The target was a HicB family antitoxin from a type II toxin-antitoxin system of Halomonadaceae: MKANVLEYKGYQGSIEVSLEDNVLHGKILHIVDLVTFEARTPEGLREAFEQEVDEYLAFCEEEGVAPDKPFSGTFNVRVGPDIHKRLAMAASRAGKSLNVTVTQVLEKWLDDCPQGFEVLHRHTHEHRVVRIDDEYMGAMALTTRKAPTQPKVLLQ

The starting design was a 64-residue minibinder: SALERRMRAAAGSERLMTRLMRESFREYRARISKASGEERRRILEEYERVKQLFWRVWREAQRQ

Predicted structure:
Amino acid sequence: MKANVLEYKGYQGSIEVSLEDNVLHGKILHIVDLVTFEARTPEGLREAFEQEVDEYLAFCEEEGVAPDKPFSGTFNVRVGPDIHKRLAMAASRAGKSLNVTVTQVLEKWLDDCPQGFEVLHRHTHEHRVVRIDDEYMGAMALTTRKAPTQPKVLLQ
Amino acid sequence: SALERRMRAAAGSERLMTRLMRESFREYRARISKASGEERRRILEEYERVKQLFWRVWREAQRQ
């Protein structure tokens, strides 16, 4: 089953239940603006979501503001001065802008780890690293503070 | 207004703001369903202004 989300005009909506209020409700996902909707039935919830998207877009048009869109391609991160410097220098060496360089790094990471950190964690942490670590653990064991023994299955 | 003051007090919490929006919109929709003619039109206009106010207050709080 896909994640339980509603979709309309490029927006996604969450689906939640409020037992306290005896309603289904949700909000538009992946935007900063807060747009909510509710209904008593699943069909009604879809209709409410679509209506709220339309009303939100109409409001933005009337106010002369660009609507907040999910996945605009622009977001803010704070990477610290060392990473910033290293990326900028690598970009200069390659004759590329910083934006292009960062985009290519992110694309490569996404291509290599299509399911995100969970896949990367399994790939590097428990099964390959530990067994390979037994072979070259003699060399790597001396820097154990870098050994990826976290997070442990101990918490099962 | 009293409602605007409640909006601004809730603007630091998505949960509180969402709940306030749901309660307010439900009340307006109920009033609209019971009204007709000029009264209905007036309530609809007020409802639209309230929705715009919620979105504006929330957007402003997020820019802080």
């Amino acid at each position: 089953m896909k994640a339980n989300v509603l979709e309309y005009k490029g927006y996604q909506g969450s689906i939640e239940v409020s037992l306290e209020d005896n309603v289904l409700h949700g909000k538009i996902l992946h935007i900063v603006d807060l747009v909510t909707f509710e209904a008593r039935t699943p069909e009604g919830l879809r209709e409410a979501f679509e209506q709220e998207v339309d009303e939100y877009l109409a409001f933005c048009e009337e106010e002369g503001v660009a609507p907040d869109k999910p996945f605009s391609g622009t977001f803010n991160v704070r990477v610290g001065p060392d990473i910033h410097k290293r990326l900028a220098m690598a970009a200069s060496r390659a004759g590329k802008s910083l934006n292009v360089t960062v985009t290519q790094v992110l694309e490569k990471w996404l291509d290599d780890c299509p399911q995100g950190f969970e896949v990367l964690h399994r790939h590097t942490h428990e099964h390959r690293v530990v067994r390979i670590d037994d072979e070259y653990m003699g060399a790597m064991a001396l820097t154990t503070r870098k050994a990826p023994t976290q997070p442990k299955v101990l918490l099962q | 207004s009293a409602l605007e003051r409640r909006m601004r007090a809730a603007a630091g919490s998505e949960r509180l703001m969402t709940r306030l929006m749901r309660e307010s919109f439900r009340e307006y929709r109920a009033r609209i369903s019971k009204a007709s003619g000029e009264e209905r039109r007036r309530i609809l206009e007020e409802y639209e202004r309230v929705k715009q106010l919620f979105w504006r207050v929330w957007r402003e709080a997020q820019r802080q």

The target site combined hydrophobic side chains (Val32, Leu34, Tyr56, Phe59) with many acidic ones (Asp21, Asp33, Glu38, Glu52, Glu55, Glu63), alongside the strand residues His25, Lys27 and Thr36. The binder met this surface with its second and third helices. All structures and outcomes here came from a structural model and remain plausible predictions, untested by experiment. Each variant was compared with its parent sequence, the best design up to that point.

## Variant 1: Met21

Asparagine in place of Met21, on the binder's second helix, was predicted to weaken binding. Methionine had rested against target Leu34 and Thr36, and the variant could not be placed reliably. A short, polar amide probably covered that patch poorly.

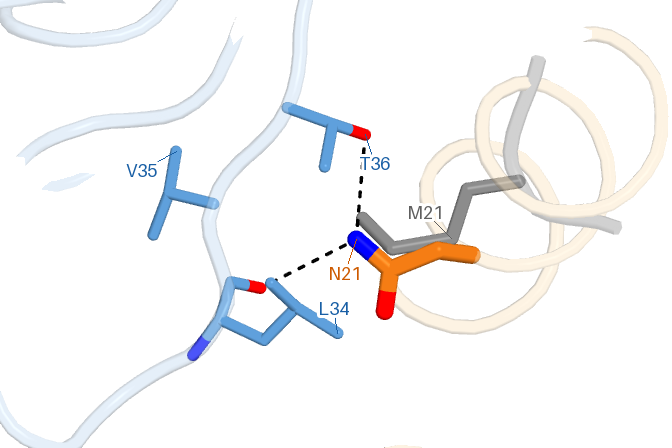
Asparagine (orange) in place of binder Met21 (gray), with target Leu34, Val35 and Thr36 in blue. The close-ups each come from a single predicted structure, whose polar contacts are dashed; a bond that most other predictions lack is treated as absent in the text.

## Variant 2: Arg59

With phenylalanine in place of Arg59, on the third helix, the binder scored below the parent sequence. Arginine had formed a salt bridge with target Asp33 and a hydrogen bond to target Tyr56. A phenyl ring can supply neither, which may explain why no dependable binding mode emerged.

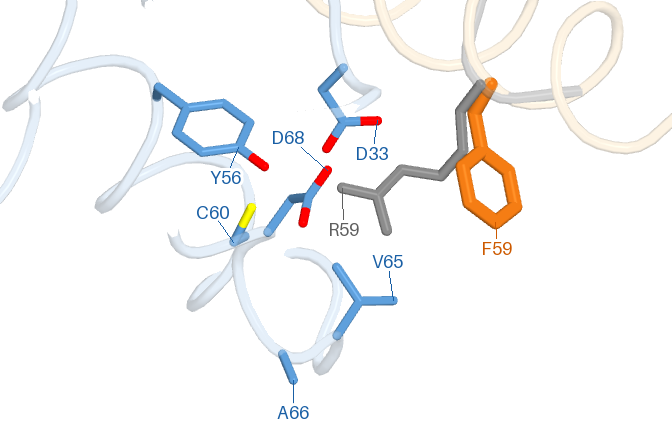
Phenylalanine in place of Arg59, overlaid on the parent pose near target Asp33 and Tyr56.

## Variant 3: Arg26, Arg59 and Gln62

Proline in place of Arg26, lysine in place of Arg59 and glutamate in place of Gln62 left the binder far behind in the prediction. The original residues had contacted target Glu38, Asp33 and Tyr56, and Val32, while the variant's position was uncertain. Proline may have disturbed the second helix, and glutamate added negative charge near an acidic surface, but their effects could not be separated.

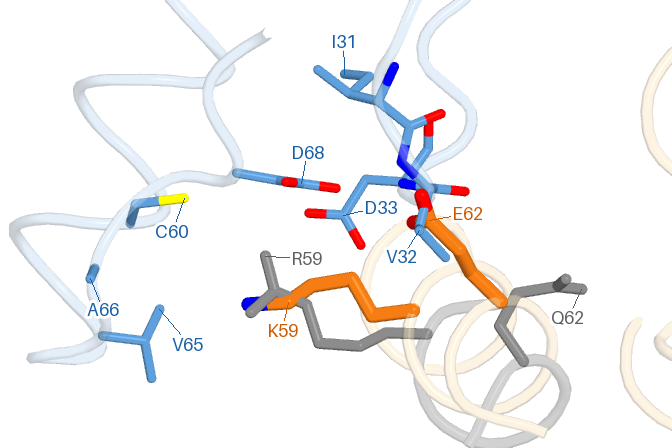
Lysine in place of Arg59 and glutamate in place of Gln62, overlaid on the parent pose near target Val32 and Asp33.

## Variant 4: Met17, Arg59 and Gln62

The binder received isoleucine in place of Met17, tyrosine in place of Arg59 and arginine in place of Gln62, and predicted affinity was much lower. Met17 had touched target Leu34, and Gln62 target Val32. No convincing complex emerged; losing the salt bridge to target Asp33 was one possible contributor.

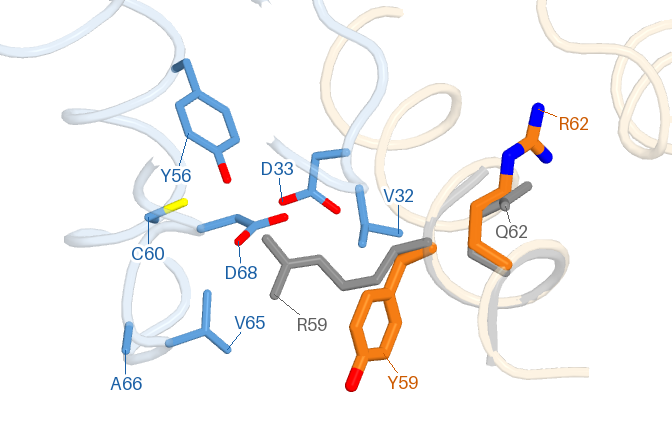
Tyrosine in place of Arg59 and arginine in place of Gln62, overlaid on the parent pose near target Val32, Asp33 and Tyr56.

## Variant 5: Leu16, Arg19 and Trp55

Glutamate in place of Leu16, proline in place of Arg19 and leucine in place of Trp55 were together predicted to strengthen binding. Binder positions 16 and 19 made no lasting target contact before or after. Leucine kept tryptophan's packing against target Tyr56 and Phe59, and traded target Glu55 for Asp33. The smaller side chain may have fitted better, although no substitution was tested alone. All three were carried forward.

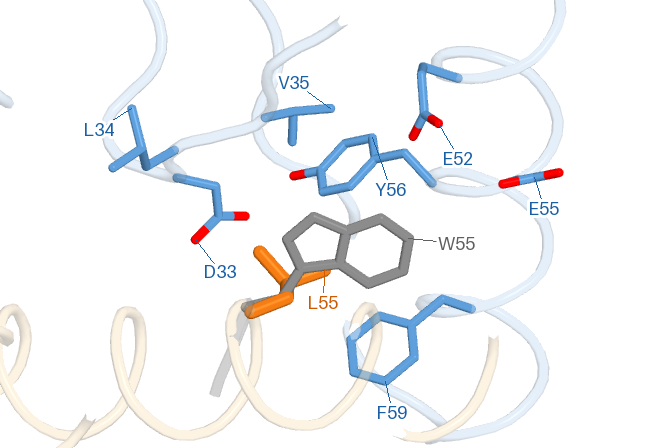
Leucine in place of Trp55, with target Asp33, Glu55, Tyr56 and Phe59.

## Variant 6: Glu14

Glutamine in place of Glu14, on the binder's second helix, scored far below the new parent sequence. Contact with target Leu34 survived, but the salt bridge to target Lys27 became a hydrogen bond. Since the two side chains are similar in size, the missing charge was the likely cause.

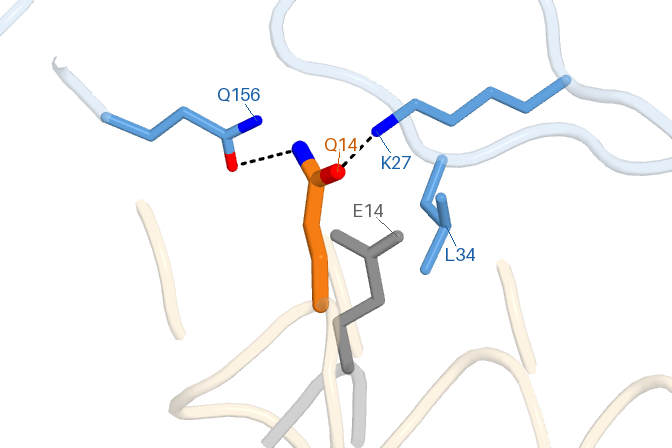
Glutamine in place of Glu14, with target Lys27 and Leu34.

## Variant 7: Arg26

Leucine in place of binder Arg26 was predicted to destabilize the complex greatly. In the parent sequence, this arginine paired with both Asp21 and Glu38 of the target. Leucine has no charge to offer these carboxylates, perhaps explaining why the variant lacked a well-defined placement.

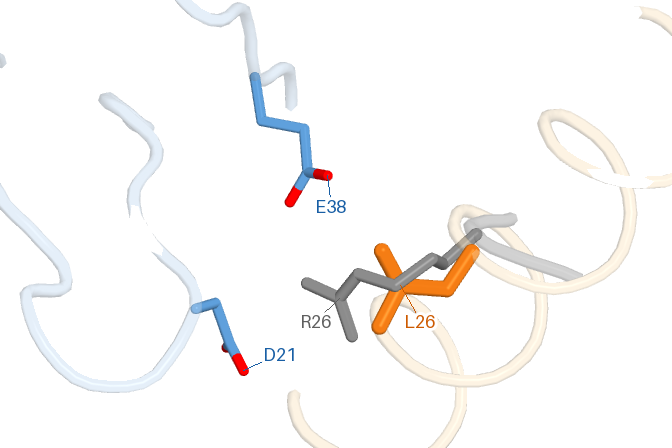
Leucine in place of Arg26, overlaid on the parent pose near target Asp21 and Glu38.

## Variant 8: Gln52, Arg59 and Arg63

A binder with phenylalanine in place of Gln52, tyrosine in place of Arg59 and tyrosine in place of Arg63 came out far behind in the prediction. Gln52 had lain against target Phe59 and Arg59 had paired with target Asp33, while Arg63 had no regular partner. The new contacts were unresolved. As in earlier combinations, removing Arg59 was a plausible but unisolated cause.

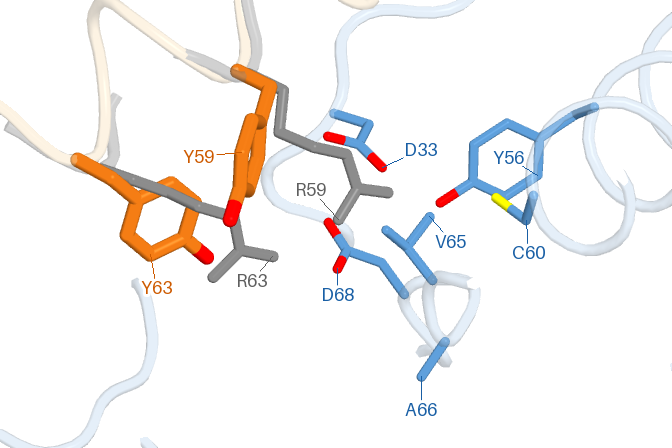
Tyrosines in place of Arg59 and Arg63, overlaid on the parent pose near target Asp33 and Tyr56.

## Variant 9: Lys51

With tyrosine in place of Lys51, on the binder's third helix, predicted affinity was far lower. Lysine had bridged Glu52 and Glu55 on a target helix. The variant could not be positioned with confidence, possibly because a bulky, neutral ring suited this acidic pair poorly.

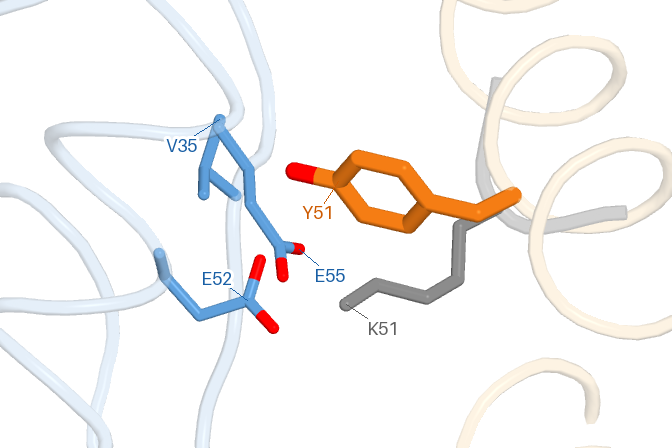
Tyrosine in place of Lys51, overlaid on the parent pose near target Glu52 and Glu55.

## Variant 10: Arg22

Isoleucine in place of Arg22, on the binder's second helix, was predicted to weaken binding. Arginine had formed salt bridges with target Asp21 and Glu38 and leaned on target His25. Isoleucine only grazed Glu38, apparently unable to replace those interactions.

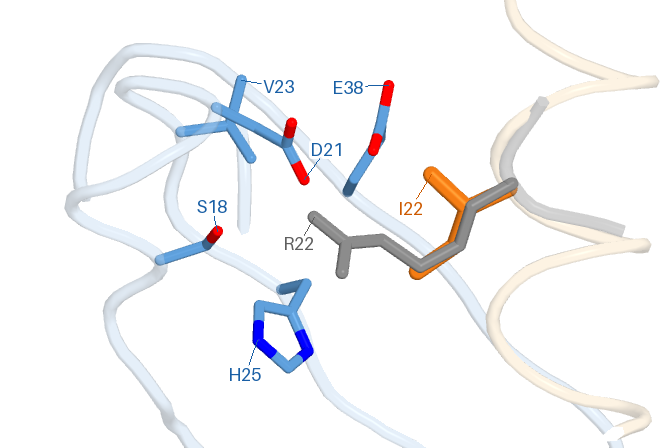
Isoleucine in place of Arg22, with target Asp21, His25 and Glu38.

## Variant 11: Arg22

Lysine in place of binder Arg22 scored far below the parent sequence. It retained contact with target His25 but neither salt bridge. The binder shifted, so that its Phe25 packed against target Glu38 and its Arg29 no longer did. Charge alone seemed insufficient: arginine's longer reach and broad guanidinium group probably let it span both acids.

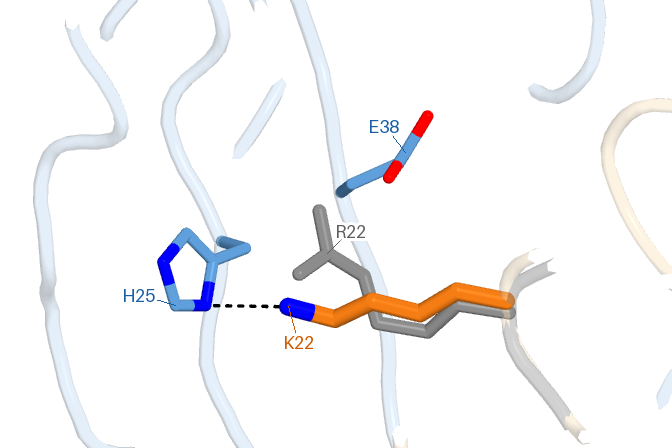
Lysine in place of Arg22 near target His25 and Glu38, with the parent binder overlaid on the new pose.

## Variant 12: Glu48

Leucine in place of Glu48, on the binder's third helix, was predicted to stabilize the complex. Glutamate had sat close to the similarly charged target Glu55, which leucine merely brushed. The gain therefore probably reflected relief of repulsion more than new packing. This variant became the parent sequence.

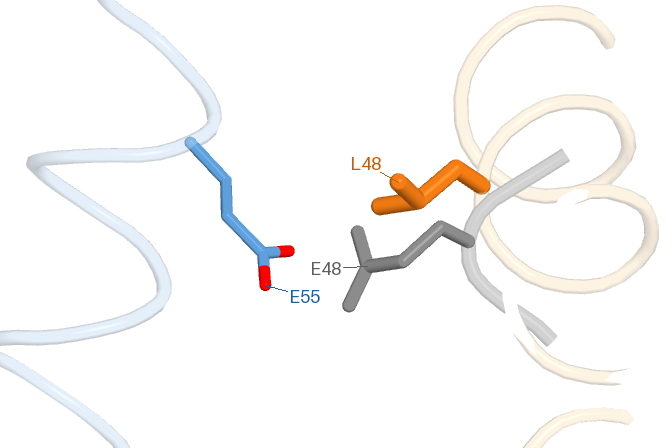
Leucine in place of Glu48, with target Glu55.

## Variant 13: Arg56

Phenylalanine in place of Arg56, on the binder's third helix, came out behind in the prediction. Arginine had packed against target Phe59 and formed a salt bridge with target Glu63. The ring made no persistent target contact, perhaps because its rigid shape fitted poorly.

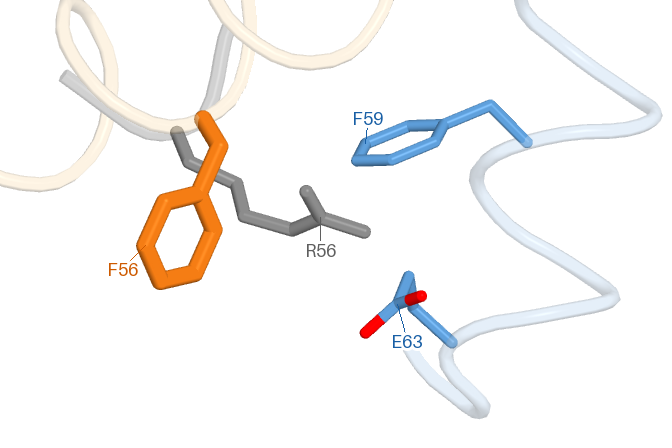
Phenylalanine in place of Arg56, with target Phe59 and Glu63.

## Variant 14: Arg56

Leucine in place of binder Arg56 left predicted affinity about the same. It lost the salt bridge to target Glu63 but still met target Phe59, suggesting that packing mattered more than charge here. The parent sequence kept its arginine.

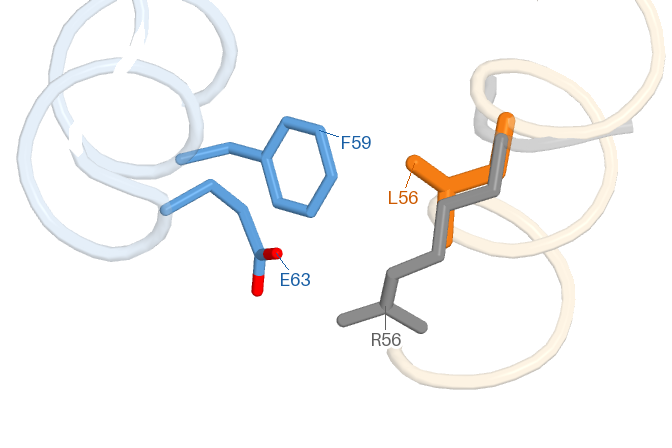
Leucine in place of Arg56, with target Phe59 and Glu63.

## Variant 15: Glu14

Lysine in place of binder Glu14 was predicted to weaken binding sharply. It still touched target Leu34 but, like glutamine, could not form the salt bridge to target Lys27, and it may have added repulsion. New hydrogen bonds, from binder Arg22 to target Ser18 and from binder Arg59 to the backbone of target Ala66, did not compensate.

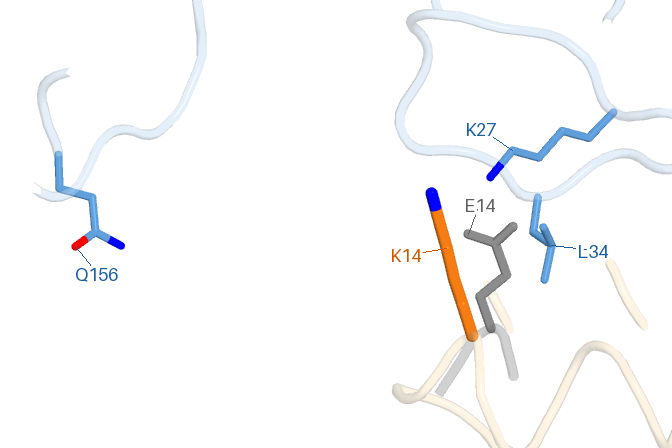
Lysine in place of Glu14, with target Lys27 and Leu34.

## Variant 16: Thr18

With isoleucine in place of Thr18, on the second helix, the binder scored above the parent sequence. Threonine had only skimmed target Leu34 and Thr36, whereas isoleucine settled against both. Its larger, nonpolar side chain probably filled the space more completely, and the substitution was kept.

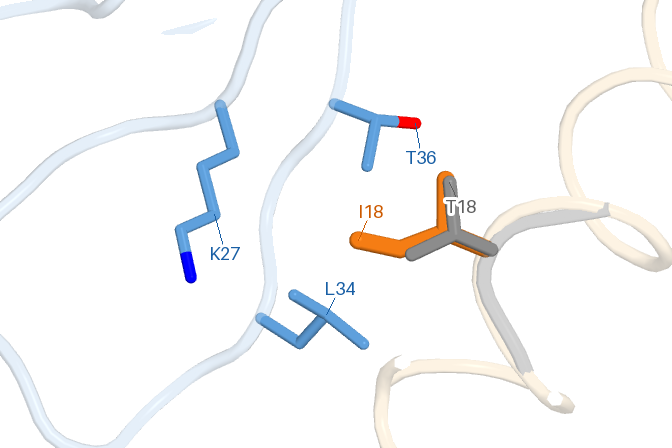
Isoleucine in place of Thr18 near target Leu34 and Thr36, with the parent binder overlaid on the new pose.

## Variant 17: Met21

Glutamate in place of binder Met21 gave much lower predicted affinity. Methionine had covered target Leu34 and Thr36, and no trustworthy arrangement was found without it. As with asparagine, a polar group seemed ill suited to this patch.

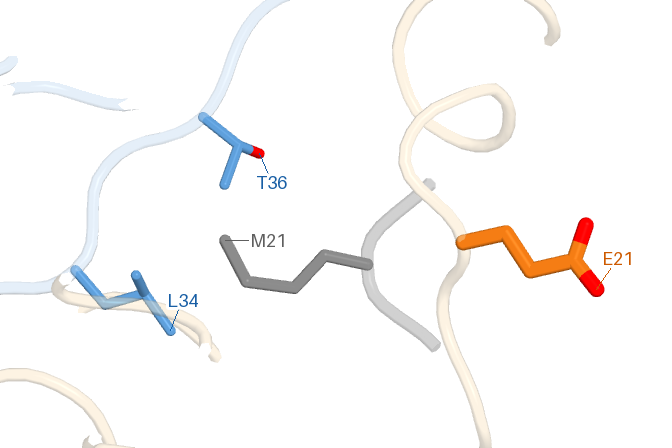
Glutamate in place of Met21, overlaid on the parent pose near target Leu34 and Thr36.

## The final design and what the predictions favored

Variant 16 was the best overall and scored far above the starting design. It carried glutamate in place of Leu16, isoleucine in place of Thr18, proline in place of Arg19, and leucines in place of Glu48 and Trp55.

Its sequence was: SALERRMRAAAGSEREMIPLMRESFREYRARISKASGEERRRILEEYLRVKQLFLRVWREAQRQ

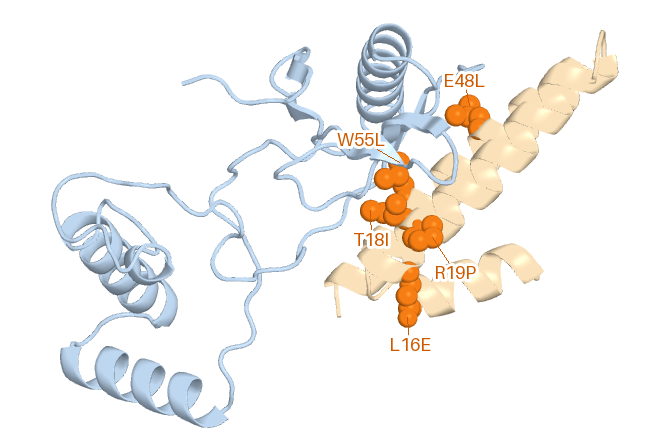
The final complex, with the target pale blue, the binder pale orange and side chains that differ from the start as orange spheres.

The predictions favored nonpolar binder side chains over the target's hydrophobic patches: Ile18 and Met21 against target Leu34 and Thr36, and, less certainly, Leu55 against target Tyr56 and Phe59. Binder position 56 accepted arginine or leucine, both of which reached target Phe59. Binder Met17, Arg29, Gln52, Trp58 and Gln62 also lined the interface but were never tested individually.

Around this packing, the predictions favored complementary charges: binder Glu14 for target Lys27, binder Arg22 and Arg26 for target Asp21 and Glu38, binder Lys51 for target Glu52 and Glu55, and binder Arg59 for target Asp33. On the binder, they disfavored neutral replacements for these charged residues, lysine at 14 or 22, polar residues at 21, phenylalanine at 56, and an acid at 48 facing target Glu55.